Target, DUF4253 domain-containing protein from Bacteria: MAEARNQDPFALIREAQTNGANFDLDTDAIIARLTQWQSLCSFRVVRAEYDTVEIEFDTLPKDQDAFARELYEFCPDLVDQGTGCMAELLELAEESGQPIAPETQKLIEGVDFEDENYGIEILKREVEQGKKVTLWWD

Starting antibody Fv, with its heavy chain (HC) and light chain (LC) each numbered sequentially: VH: EVQLVESGGGLVQPGRSLRLSCAASGFISPGDPMHWARQVPGKGLEWVSGIIQKISLIEYADSVKGRFAMSRDNAKNSLYLEMNSLRTEDTALYYCAKQSPRTHKNRDFYISVWGQGTTVTVSS VL: DIQMTQSPSSLSASVGDRVTITCRASQSIGSYLSWYQQKPGKAPKLLINSASTLQSGVPPWFSGSGSGTDFTLTISSLQPEDFATYYCQQDKNLPLTFGQGTKVEIK

This is the structural model for those sequences.
Amino acid sequence: MAEARNQDPFALIREAQTNGANFDLDTDAIIARLTQWQSLCSFRVVRAEYDTVEIEFDTLPKDQDAFARELYEFCPDLVDQGTGCMAELLELAEESGQPIAPETQKLIEGVDFEDENYGIEILKREVEQGKKVTLWWD
Amino acid sequence: EVQLVESGGGLVQPGRSLRLSCAASGFISPGDPMHWARQVPGKGLEWVSGIIQKISLIEYADSVKGRFAMSRDNAKNSLYLEMNSLRTEDTALYYCAKQSPRTHKNRDFYISVWGQGTTVTVSS
Amino acid sequence: DIQMTQSPSSLSASVGDRVTITCRASQSIGSYLSWYQQKPGKAPKLLINSASTLQSGVPPWFSGSGSGTDFTLTISSLQPEDFATYYCQQDKNLPLTFGQGTKVEIK
């Protein structure tokens, strides 16, 4: 890692002035939350836009269930517009006669879609398997 | 709010190829189905193709299957439609469209955003 | 594929008239039905999602009803700005399919 990037791990966020104004999150609030994550794991901000932050994890937090719930609290659309829609998306694929991709089958294996929090479980698995998350606030 | 802007339309001869682009002005979740639809002037709307990246699904209308290829580039926040072996019947205004769930607890997907369209004319 | 049959294909009406447009699906689509308004040279504008949910900013004289296979768009008192073409569209299955449209013209 270059010395300059280690001095400000959030430089991309500051340059982009990333915010979640629709969720009352300014740039400083986003950086403050990510600063708290530095005590839980090692990660890098690899891209930032005005409403988007992409993070790659070098290590993951010990308590993955708690971290997934925190991700949902911090960026609700990860579930509300993402993993929480998987039951409906899979039904659409099935009714359209499309096979489910192997990587998707692995992600959802054993998921209880009757659990109202199944989206948080899938989000946890995405982070565990991909070591990556894209946060956004629309 | 997400806005969609199509480009790349034009006049081409039958049998040729054209690539349409759809640039988004905000983040589009990989879980949001994205579509191309078309409309012949004075006629109705016809679905052309759709992509749901979250589950690796791409599907096409029978009329374009094998000739068109849809793709999505997350880094550029863009969708593409590669149209090959174009026919006069492909002449239309092509729209990019985004489906969204209504609320967190009511996952009724509906098309929430349309672009303004880009015109493709296939003529000798 | 789910076929959407819209009726009538066109109609003539006066300002203040009650207008009813019907849409029938070839199989049950639950409430996965949207209504669009389209004016010449414009993209479709969503009026109603989920069969009956009015979009923000849509005038209150628009309403939608139905479930399963039979759906209705009602314009309770037609206004000058409501002369347009209306489409129903199912979003239960791919391919997404549209009704052929109903053109509402001034009498």
């Amino acid at each position: 890692m270059a010395e300059a990037r280690n001095q400000d791990p959030f430089a991309l966020i500051r340059e982009a002035q990333t915010n979640g104004a629709n969720f009352d999150l300014d740039t400083d609030a986003i950086i403050a939350r990510l600063t708290q994550w530095q005590s839980l794991c090692s990660f890098r901000v690899v891209r930032a836009e005005y409403d988007t932050v992409e993070i790659e994890f070098d290590t993951l937090p010990k308590d993955q269930d708690a971290f997934a719930r925190e991700l949902y609290e911090f960026c609700p659309d990860l579930v509300d517009q993402g993993t929480g829609c998987m039951a409906e998306l899979l039904e659409l694929a099935e009714e359209s006669g499309q096979p489910i991709a192997p990587e998707t089958q692995k992600l959802i294996e054993g998921v209880d879609f009757e659990d109202e929090n199944y989206g948080i479980e899938i989000l946890k698995r995405e982070v565990e398997q991909g070591k990556k998350v894209t946060l956004w606030w629309d | 709010e997400v806005q969609l802007v199509e480009s790349g339309g034009g006049l081409v001869q039958p049998g040729r190829s054209l690539r349409l682009s759809c640039a988004a002005s905000g983040f589009i979740s990989p879980g949001d189905p994205m579509h191309w639809a078309r409309q012949v002037p004075g006629k109705g709307l016809e679905w052309v193709s759709g992509i749901i990246q979250k589950i690796s699904l791409i599907e096409y209308a029978d009329s374009v299957k094998g000739r068109f290829a849809m793709s999505r580039d997350n880094a550029k926040n863009s969708l593409y439609l590669e149209m090959n072996s174009l026919r006069t019947e492909d002449t239309a205004l092509y729209y990019c469209a985004k489906q969204s769930p209504r609320t967190h607890k009511n996952r009724d997907f509906y098309i929430s955003v349309w672009g303004q369209g880009t015109t493709v004319t296939v003529s000798s | 594929d789910i076929q959407m049959t819209q009726s009538p294909s066109s109609l003539s009406a006066s300002v203040g008239d009650r207008v009813t447009i019907t849409c029938r699906a070839s199989q049950s689509i639950g409430s996965y039905l949207s209504w669009y308004q389209q004016k010449p040279g414009k993209a479709p504008k969503l009026l109603i999602n989920s069969a009956s949910t009015l979009q923000s900013g849509v005038p209150p004289w628009f309403s939608g009803s139905g479930s399963g296979t039979d759906f209705t768009l009602t314009i309770s008192s037609l206004q000058p700005e409501d002369f347009a073409t209306y489409y129903c569209q199912q979003d239960k299955n791919l391919p997404l399919t549209f009704g052929q449209g109903t053109k509402v013209e001034i009498k």

All structures and binding effects here are computed predictions, not experimental measurements.

## Trial 1: HC S56L and F109M

Do HC S56L and F109M make a better or a worse predicted binder than the starting template? A far worse one.

In the template, S56 in CDR-H2 hydrogen-bonds to target E103, and F109 in CDR-H3 rests against target C85, E88 and L89. Leucine cannot make that bond, and methionine replaces a flat ring with a flexible chain. The variant has no reliable modelled placement, so neither explanation can be checked.

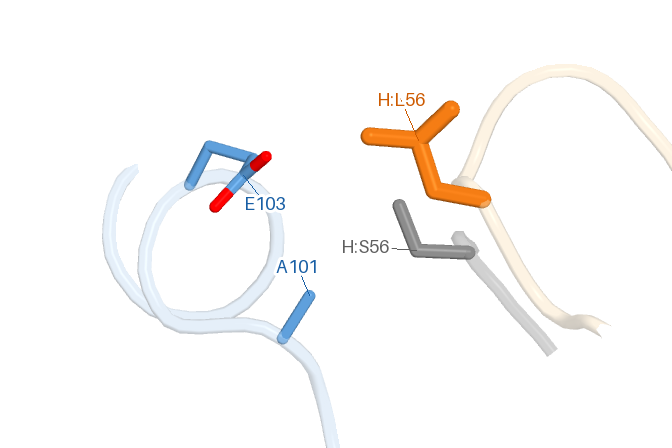
HC S56L near target A101 and E103, with the old side chain gray, the new one orange and target residues blue. Dashes in these pictures mark polar contacts in a single prediction; some don't hold up in repeat predictions, and the text doesn't count them.

## Trial 2: HC F27L and P33Y

Is the HC F27L, P33Y variant predicted to bind better, worse or the same? Worse.

Both positions lie in CDR-H1. F27 covers target strand residues T134 and W136, while the smaller leucine reaches only W136. P33 touches target L89, but tyrosine finds no lasting contact. HC I55 and L57 also lose target M86 and A93, respectively. Reduced nonpolar packing probably contributes, through either mutation or both.

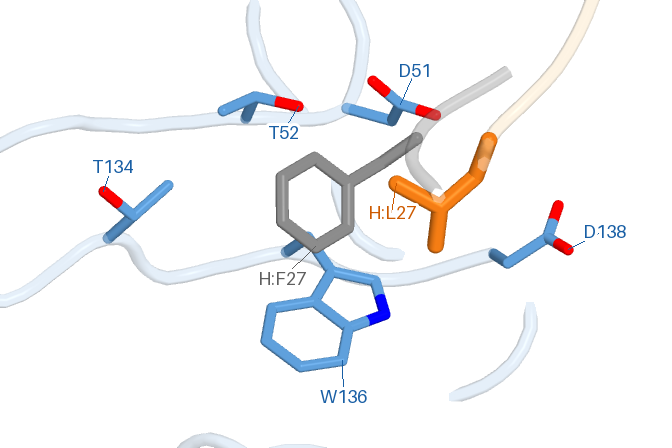
HC F27L beside target T134 and W136.

## Trial 3: HC I55V and S100G

Is the variant with HC I55V and S100G expected to bind worse? Yes, worse.

I55 in CDR-H2 lies against target M86, L89 and T104. The shorter valine keeps the first two and trades T104 for L90. In CDR-H3, S100 grazes target Q81, a touch glycine lacks. Glycine may also loosen the loop, since neighboring HC P101 loses target C85, but its effect cannot be separated from valine's.

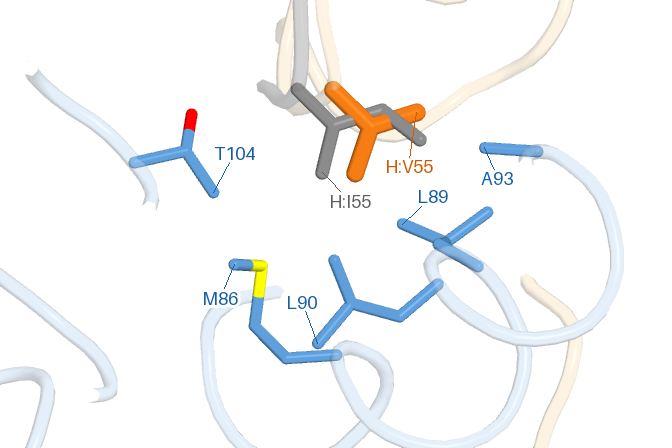
HC I55V among target M86, L89, L90 and T104.

## Trial 4: HC F27V and LC L94D

Would the predictions prefer HC F27V with LC L94D over the template? No, the template is favored by a wide margin.

Valine offers much less surface than F27 for covering target T134 and W136. In CDR-L3, L94 nestles against target L92 while its backbone hydrogen-bonds to target S96, so aspartate would put a charge beside a nonpolar residue. Both costs are inferred, because the variant cannot be placed with confidence.

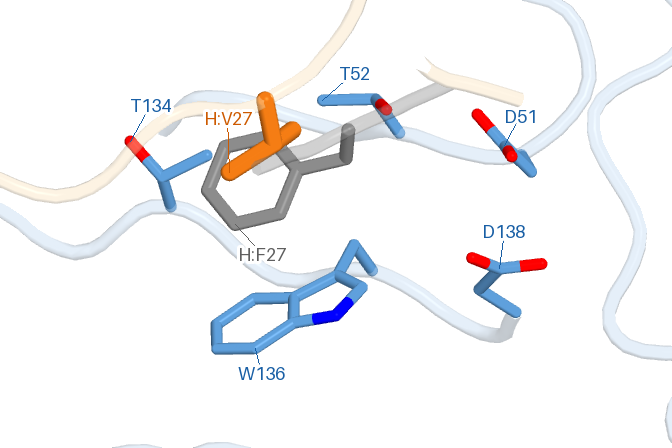
HC F27V with target T134 and W136.

## Trial 5: LC K92D

Does LC K92D improve or weaken predicted binding? It weakens it.

K92 in CDR-L3 forms a salt bridge with target E95. Aspartate reverses the charge and makes no persistent target contact, and some HC packing shifts as well. This lone mutation suggests that an acidic side chain is a poor match for the helix carrying target E91 and E95.

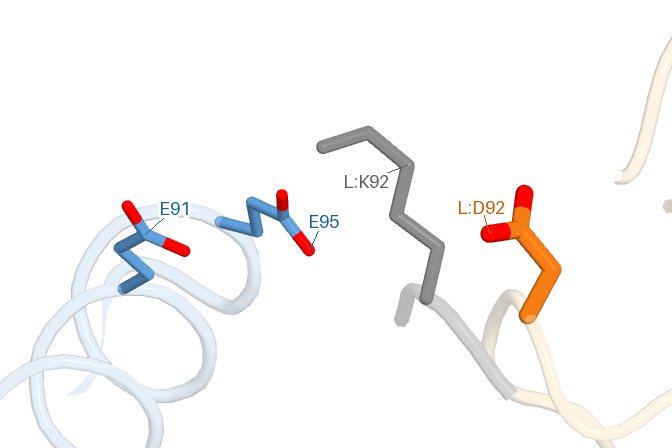
LC K92D opposite target E91 and E95.

## Trial 6: HC K54L

With HC K54L, is computed binding better, worse or the same? Better, and this variant becomes the template.

K54 in CDR-H2 leans on target M86 and L89 and forms a salt bridge with target E126. Leucine keeps the packing and gives up the bridge, while the backbone of HC I55 gains a hydrogen bond to target T104. A nonpolar side chain may suit this patch because it has no charge to pull out of water.

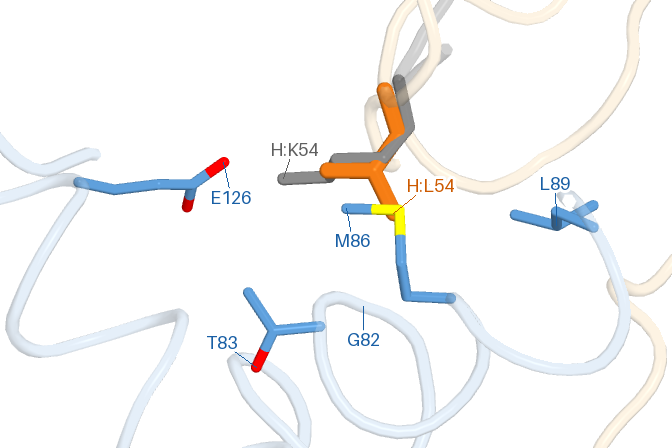
HC K54L near target M86, L89 and E126.

## Trial 7: HC D32V and P33R

Should we expect HC D32V with P33R to bind worse in the model? Yes, worse than the template.

In CDR-H1, valine only brushes target Q81, as D32 does. Arginine lies across target L89 and L92, where P33 now merely skims L89. HC K105 gains a salt bridge with target D80, but HC I55 loses target L90 and its bond to T104. Placing a charge against leucines may cost more than the new contacts return.

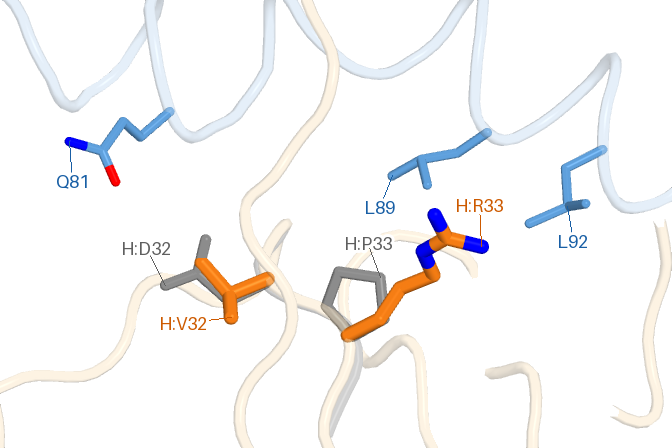
HC D32V and P33R with target Q81, L89 and L92.

## Trial 8: HC R102K and LC L94S

Would HC R102K with LC L94S be preferred for engaging the target? No, the template is predicted to bind far better.

Neither arginine nor lysine at 102 in CDR-H3 holds a steady contact here. L94 packs against target S96 and hydrogen-bonds to it through the backbone, and serine loses both interactions. HC E59 also lets go of target Q98, and HC I55 loses its bond to T104. Leucine may be seating this edge of the interface, although L94S is not tested alone.

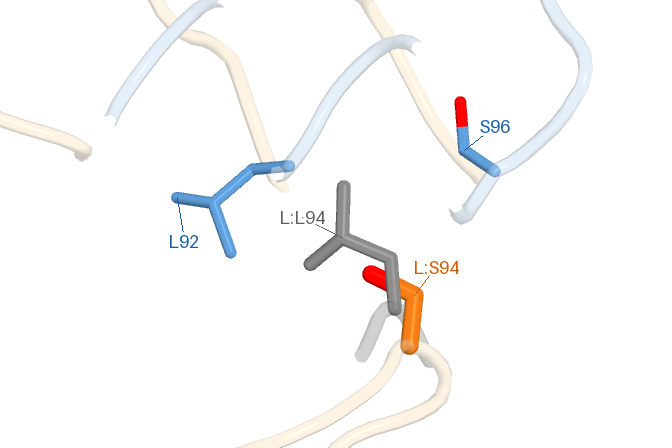
LC L94S beside target L92 and S96.

## Trial 9: HC P101Y and R107N

Do HC P101Y and R107N yield a better or a worse binder? Neither; predicted binding stays comparable, and the template is kept.

In CDR-H3, tyrosine retains P101's contact with target C85 and extends to E88. The short asparagine hardly reaches target E88, which R107 packs against. The HC I58 backbone gains a hydrogen bond to target Q98, while the LC loses its salt bridge to E95 and bond to S96. Gains and losses appear to cancel.

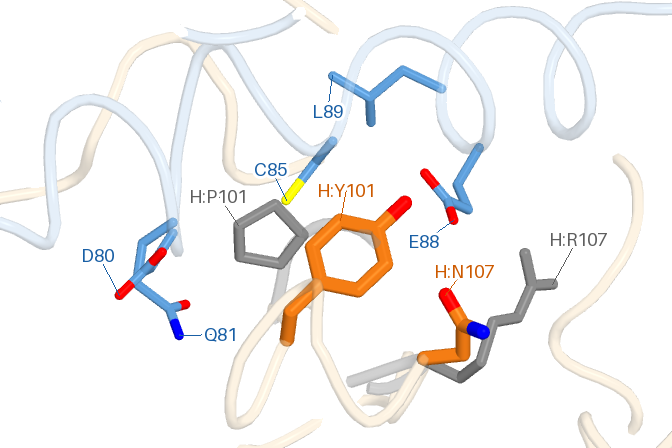
HC P101Y and R107N near target C85 and E88, with the old binder laid onto the new pose.

## Trial 10: HC S56G and L57I

Is the HC S56G, L57I variant better, worse or the same in predicted binding? Worse.

Glycine gives up S56's hydrogen bond and packing with target E103 and just grazes A101. Isoleucine keeps L57's contact with target Q98 and adds A93. CDR-H2 rearranges: the backbone bond to target T104 passes from HC I55 to L54, and I55 bonds to the target A101 backbone. These mixed changes do not clearly explain the decline.

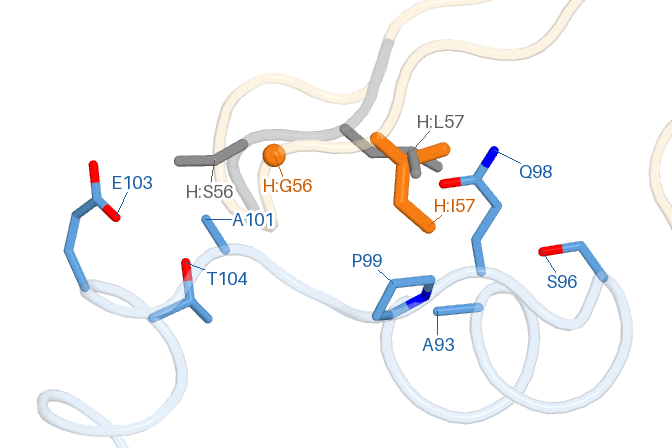
HC S56G and L57I near target A93, Q98, A101 and E103.

## Trial 11: HC L54K and S56G

Is HC L54K with S56G predicted to bind worse? No, about equally, so the template stays.

Lysine loses target L89, keeps M86, restores the E126 salt bridge and bonds to T104 through its backbone. Glycine again drops target E103, and HC I55 again bonds to the A101 backbone. Since lysine fares worse than leucine when 56 is serine, glycine seems to compensate here. The two positions probably act together, and the E103 bond looks dispensable in this setting.

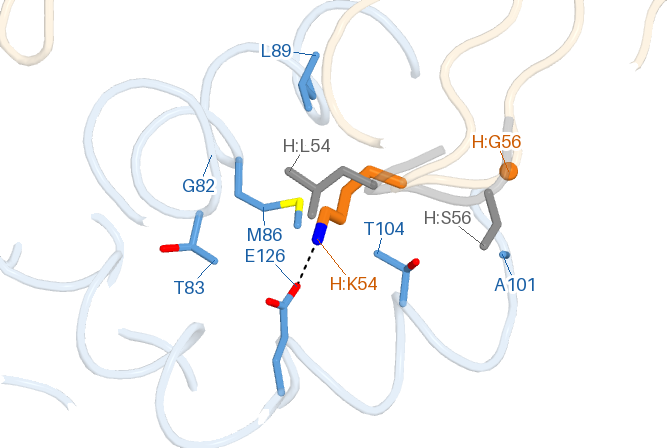
HC L54K and S56G with target M86, A101, T104 and E126.

## Trial 12: HC L54H

Would HC L54H be favored over the template? No, the template has the better computed binding.

Histidine keeps leucine's contacts with target M86 and L89, adds G82 and T83, and hydrogen-bonds to E126. Extra contacts therefore do not guarantee a better prediction. A polar ring may be costly to bury here, and as with K54 beside S56, reaching E126 does not appear to repay that cost.

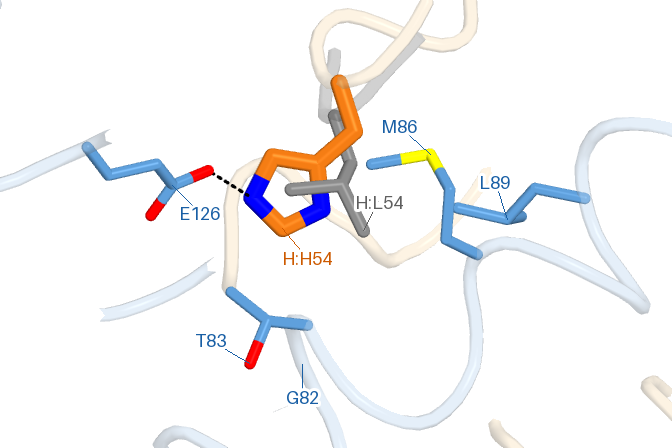
HC L54H among target G82, T83, M86, L89 and E126.

## Trial 13: HC G26H and H104R

Do HC G26H and H104R make the predicted binder better or worse? Better, and both are carried into the template.

Position 26 in CDR-H1 only skirts target D51, whether glycine or histidine. In CDR-H3, H104 lightly touches target G84 and E88, whereas R104 hydrogen-bonds to E88 through its own backbone. HC L54 also picks up target G82. Arginine's charge plausibly suits the acidic surroundings, but neither mutation can take the credit alone.

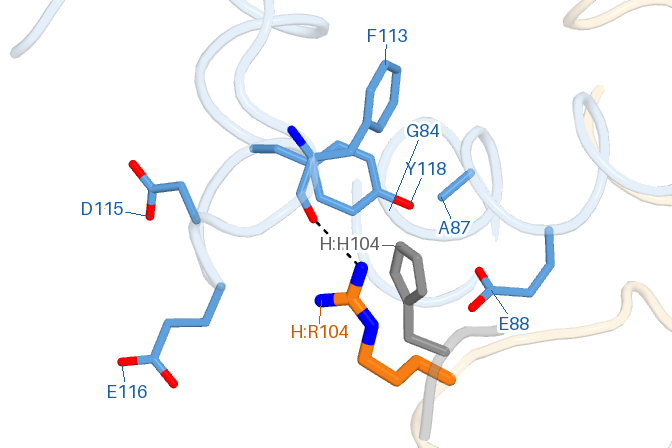
HC H104R near target G84, E88 and E116.

## Trial 14: HC G31A and L54I

With HC G31A and L54I, is modelled binding better, worse or the same? Better, so this pair joins the template.

G31 in CDR-H1 has only faint contact with target Q81 and L89, while alanine settles against G82 and C85. Isoleucine covers target G82, T83 and M86, as leucine does in the template. HC R104 gains a hydrogen bond to the target E116 backbone. Alanine's methyl may fill a small gap, though isoleucine's shape could also contribute.

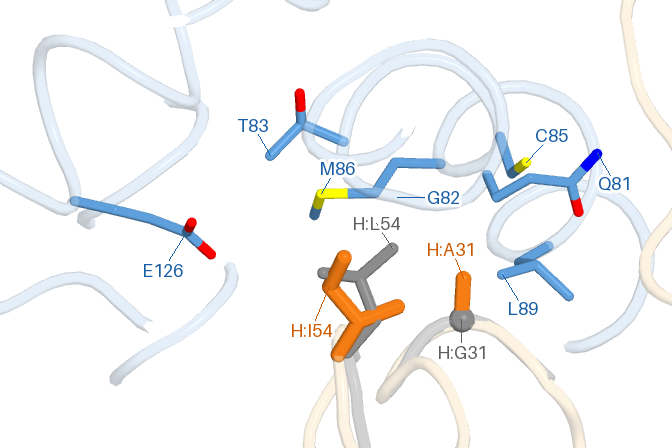
HC G31A and L54I against target G82, T83, C85 and M86.

## Trial 15: HC R104M and LC N93L

Is HC R104M with LC N93L expected to bind worse? No, about equally, and the template is unchanged.

R104 packs against target E116 and bonds to its backbone, while methionine makes no stable contact. In CDR-L3, leucine keeps N93's contact with target E95 but loses S96. The contacts do not explain the tie. Either these interactions add little, or one mutation offsets the other.

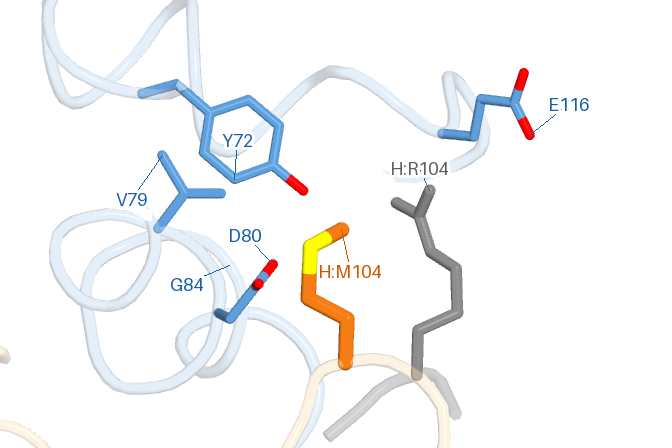
HC R104M near target D80, G84 and E116, with the old binder laid onto the new pose.

## The final design

The best design comes from trial 14 and differs from the start by HC G26H, G31A, K54I and H104R. It is predicted to bind far better than the start, with a confidently modelled interface.

Final sequence: VH: EVQLVESGGGLVQPGRSLRLSCAASHFISPADPMHWARQVPGKGLEWVSGIIQIISLIEYADSVKGRFAMSRDNAKNSLYLEMNSLRTEDTALYYCAKQSPRTRKNRDFYISVWGQGTTVTVSS VL: DIQMTQSPSSLSASVGDRVTITCRASQSIGSYLSWYQQKPGKAPKLLINSASTLQSGVPPWFSGSGSGTDFTLTISSLQPEDFATYYCQQDKNLPLTFGQGTKVEIK

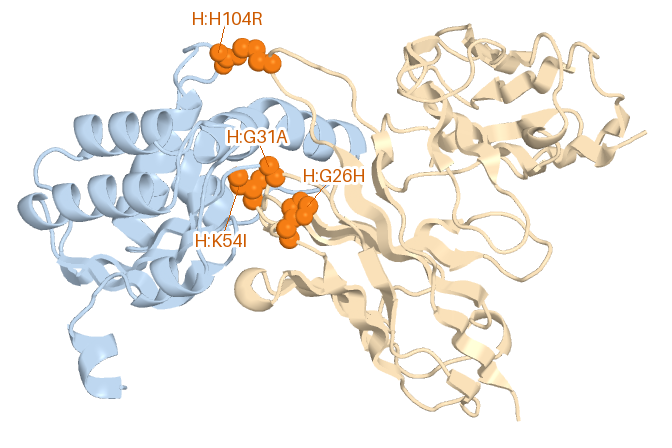
The whole final complex, with the target pale blue, the binder pale orange and the side chains that differ from the start as orange spheres.

## What this target wants

The predictions favor nonpolar cover over the target's helical surface from G82 to L92. HC A31, I52, I54, I55, P101 and F109 provide it. With serine at HC 56, leucine at 54 beats lysine and histidine, and isoleucine does well alongside A31. On the neighboring strand, HC F27 spans target T134 and W136.

Around this core, the favored design meets acidic residues with basic ones: LC K92 pairs with target E95, and HC R107 with E88 and E91. Hydrogen bonds link HC S29 to target Q81, HC I55 to T104, HC S56 to E103, HC E59 to Q98, and LC L94 to S96. HC S56, R104 and R107 can each be replaced in some pairing with little predicted change.

The clearest things to avoid are aspartate at LC 92 and histidine at HC 54. On weaker evidence, from paired mutations only, the predictions also disfavor smaller side chains at HC 27 and 55, bulky ones at HC 33, and short polar or acidic replacements for LC L94.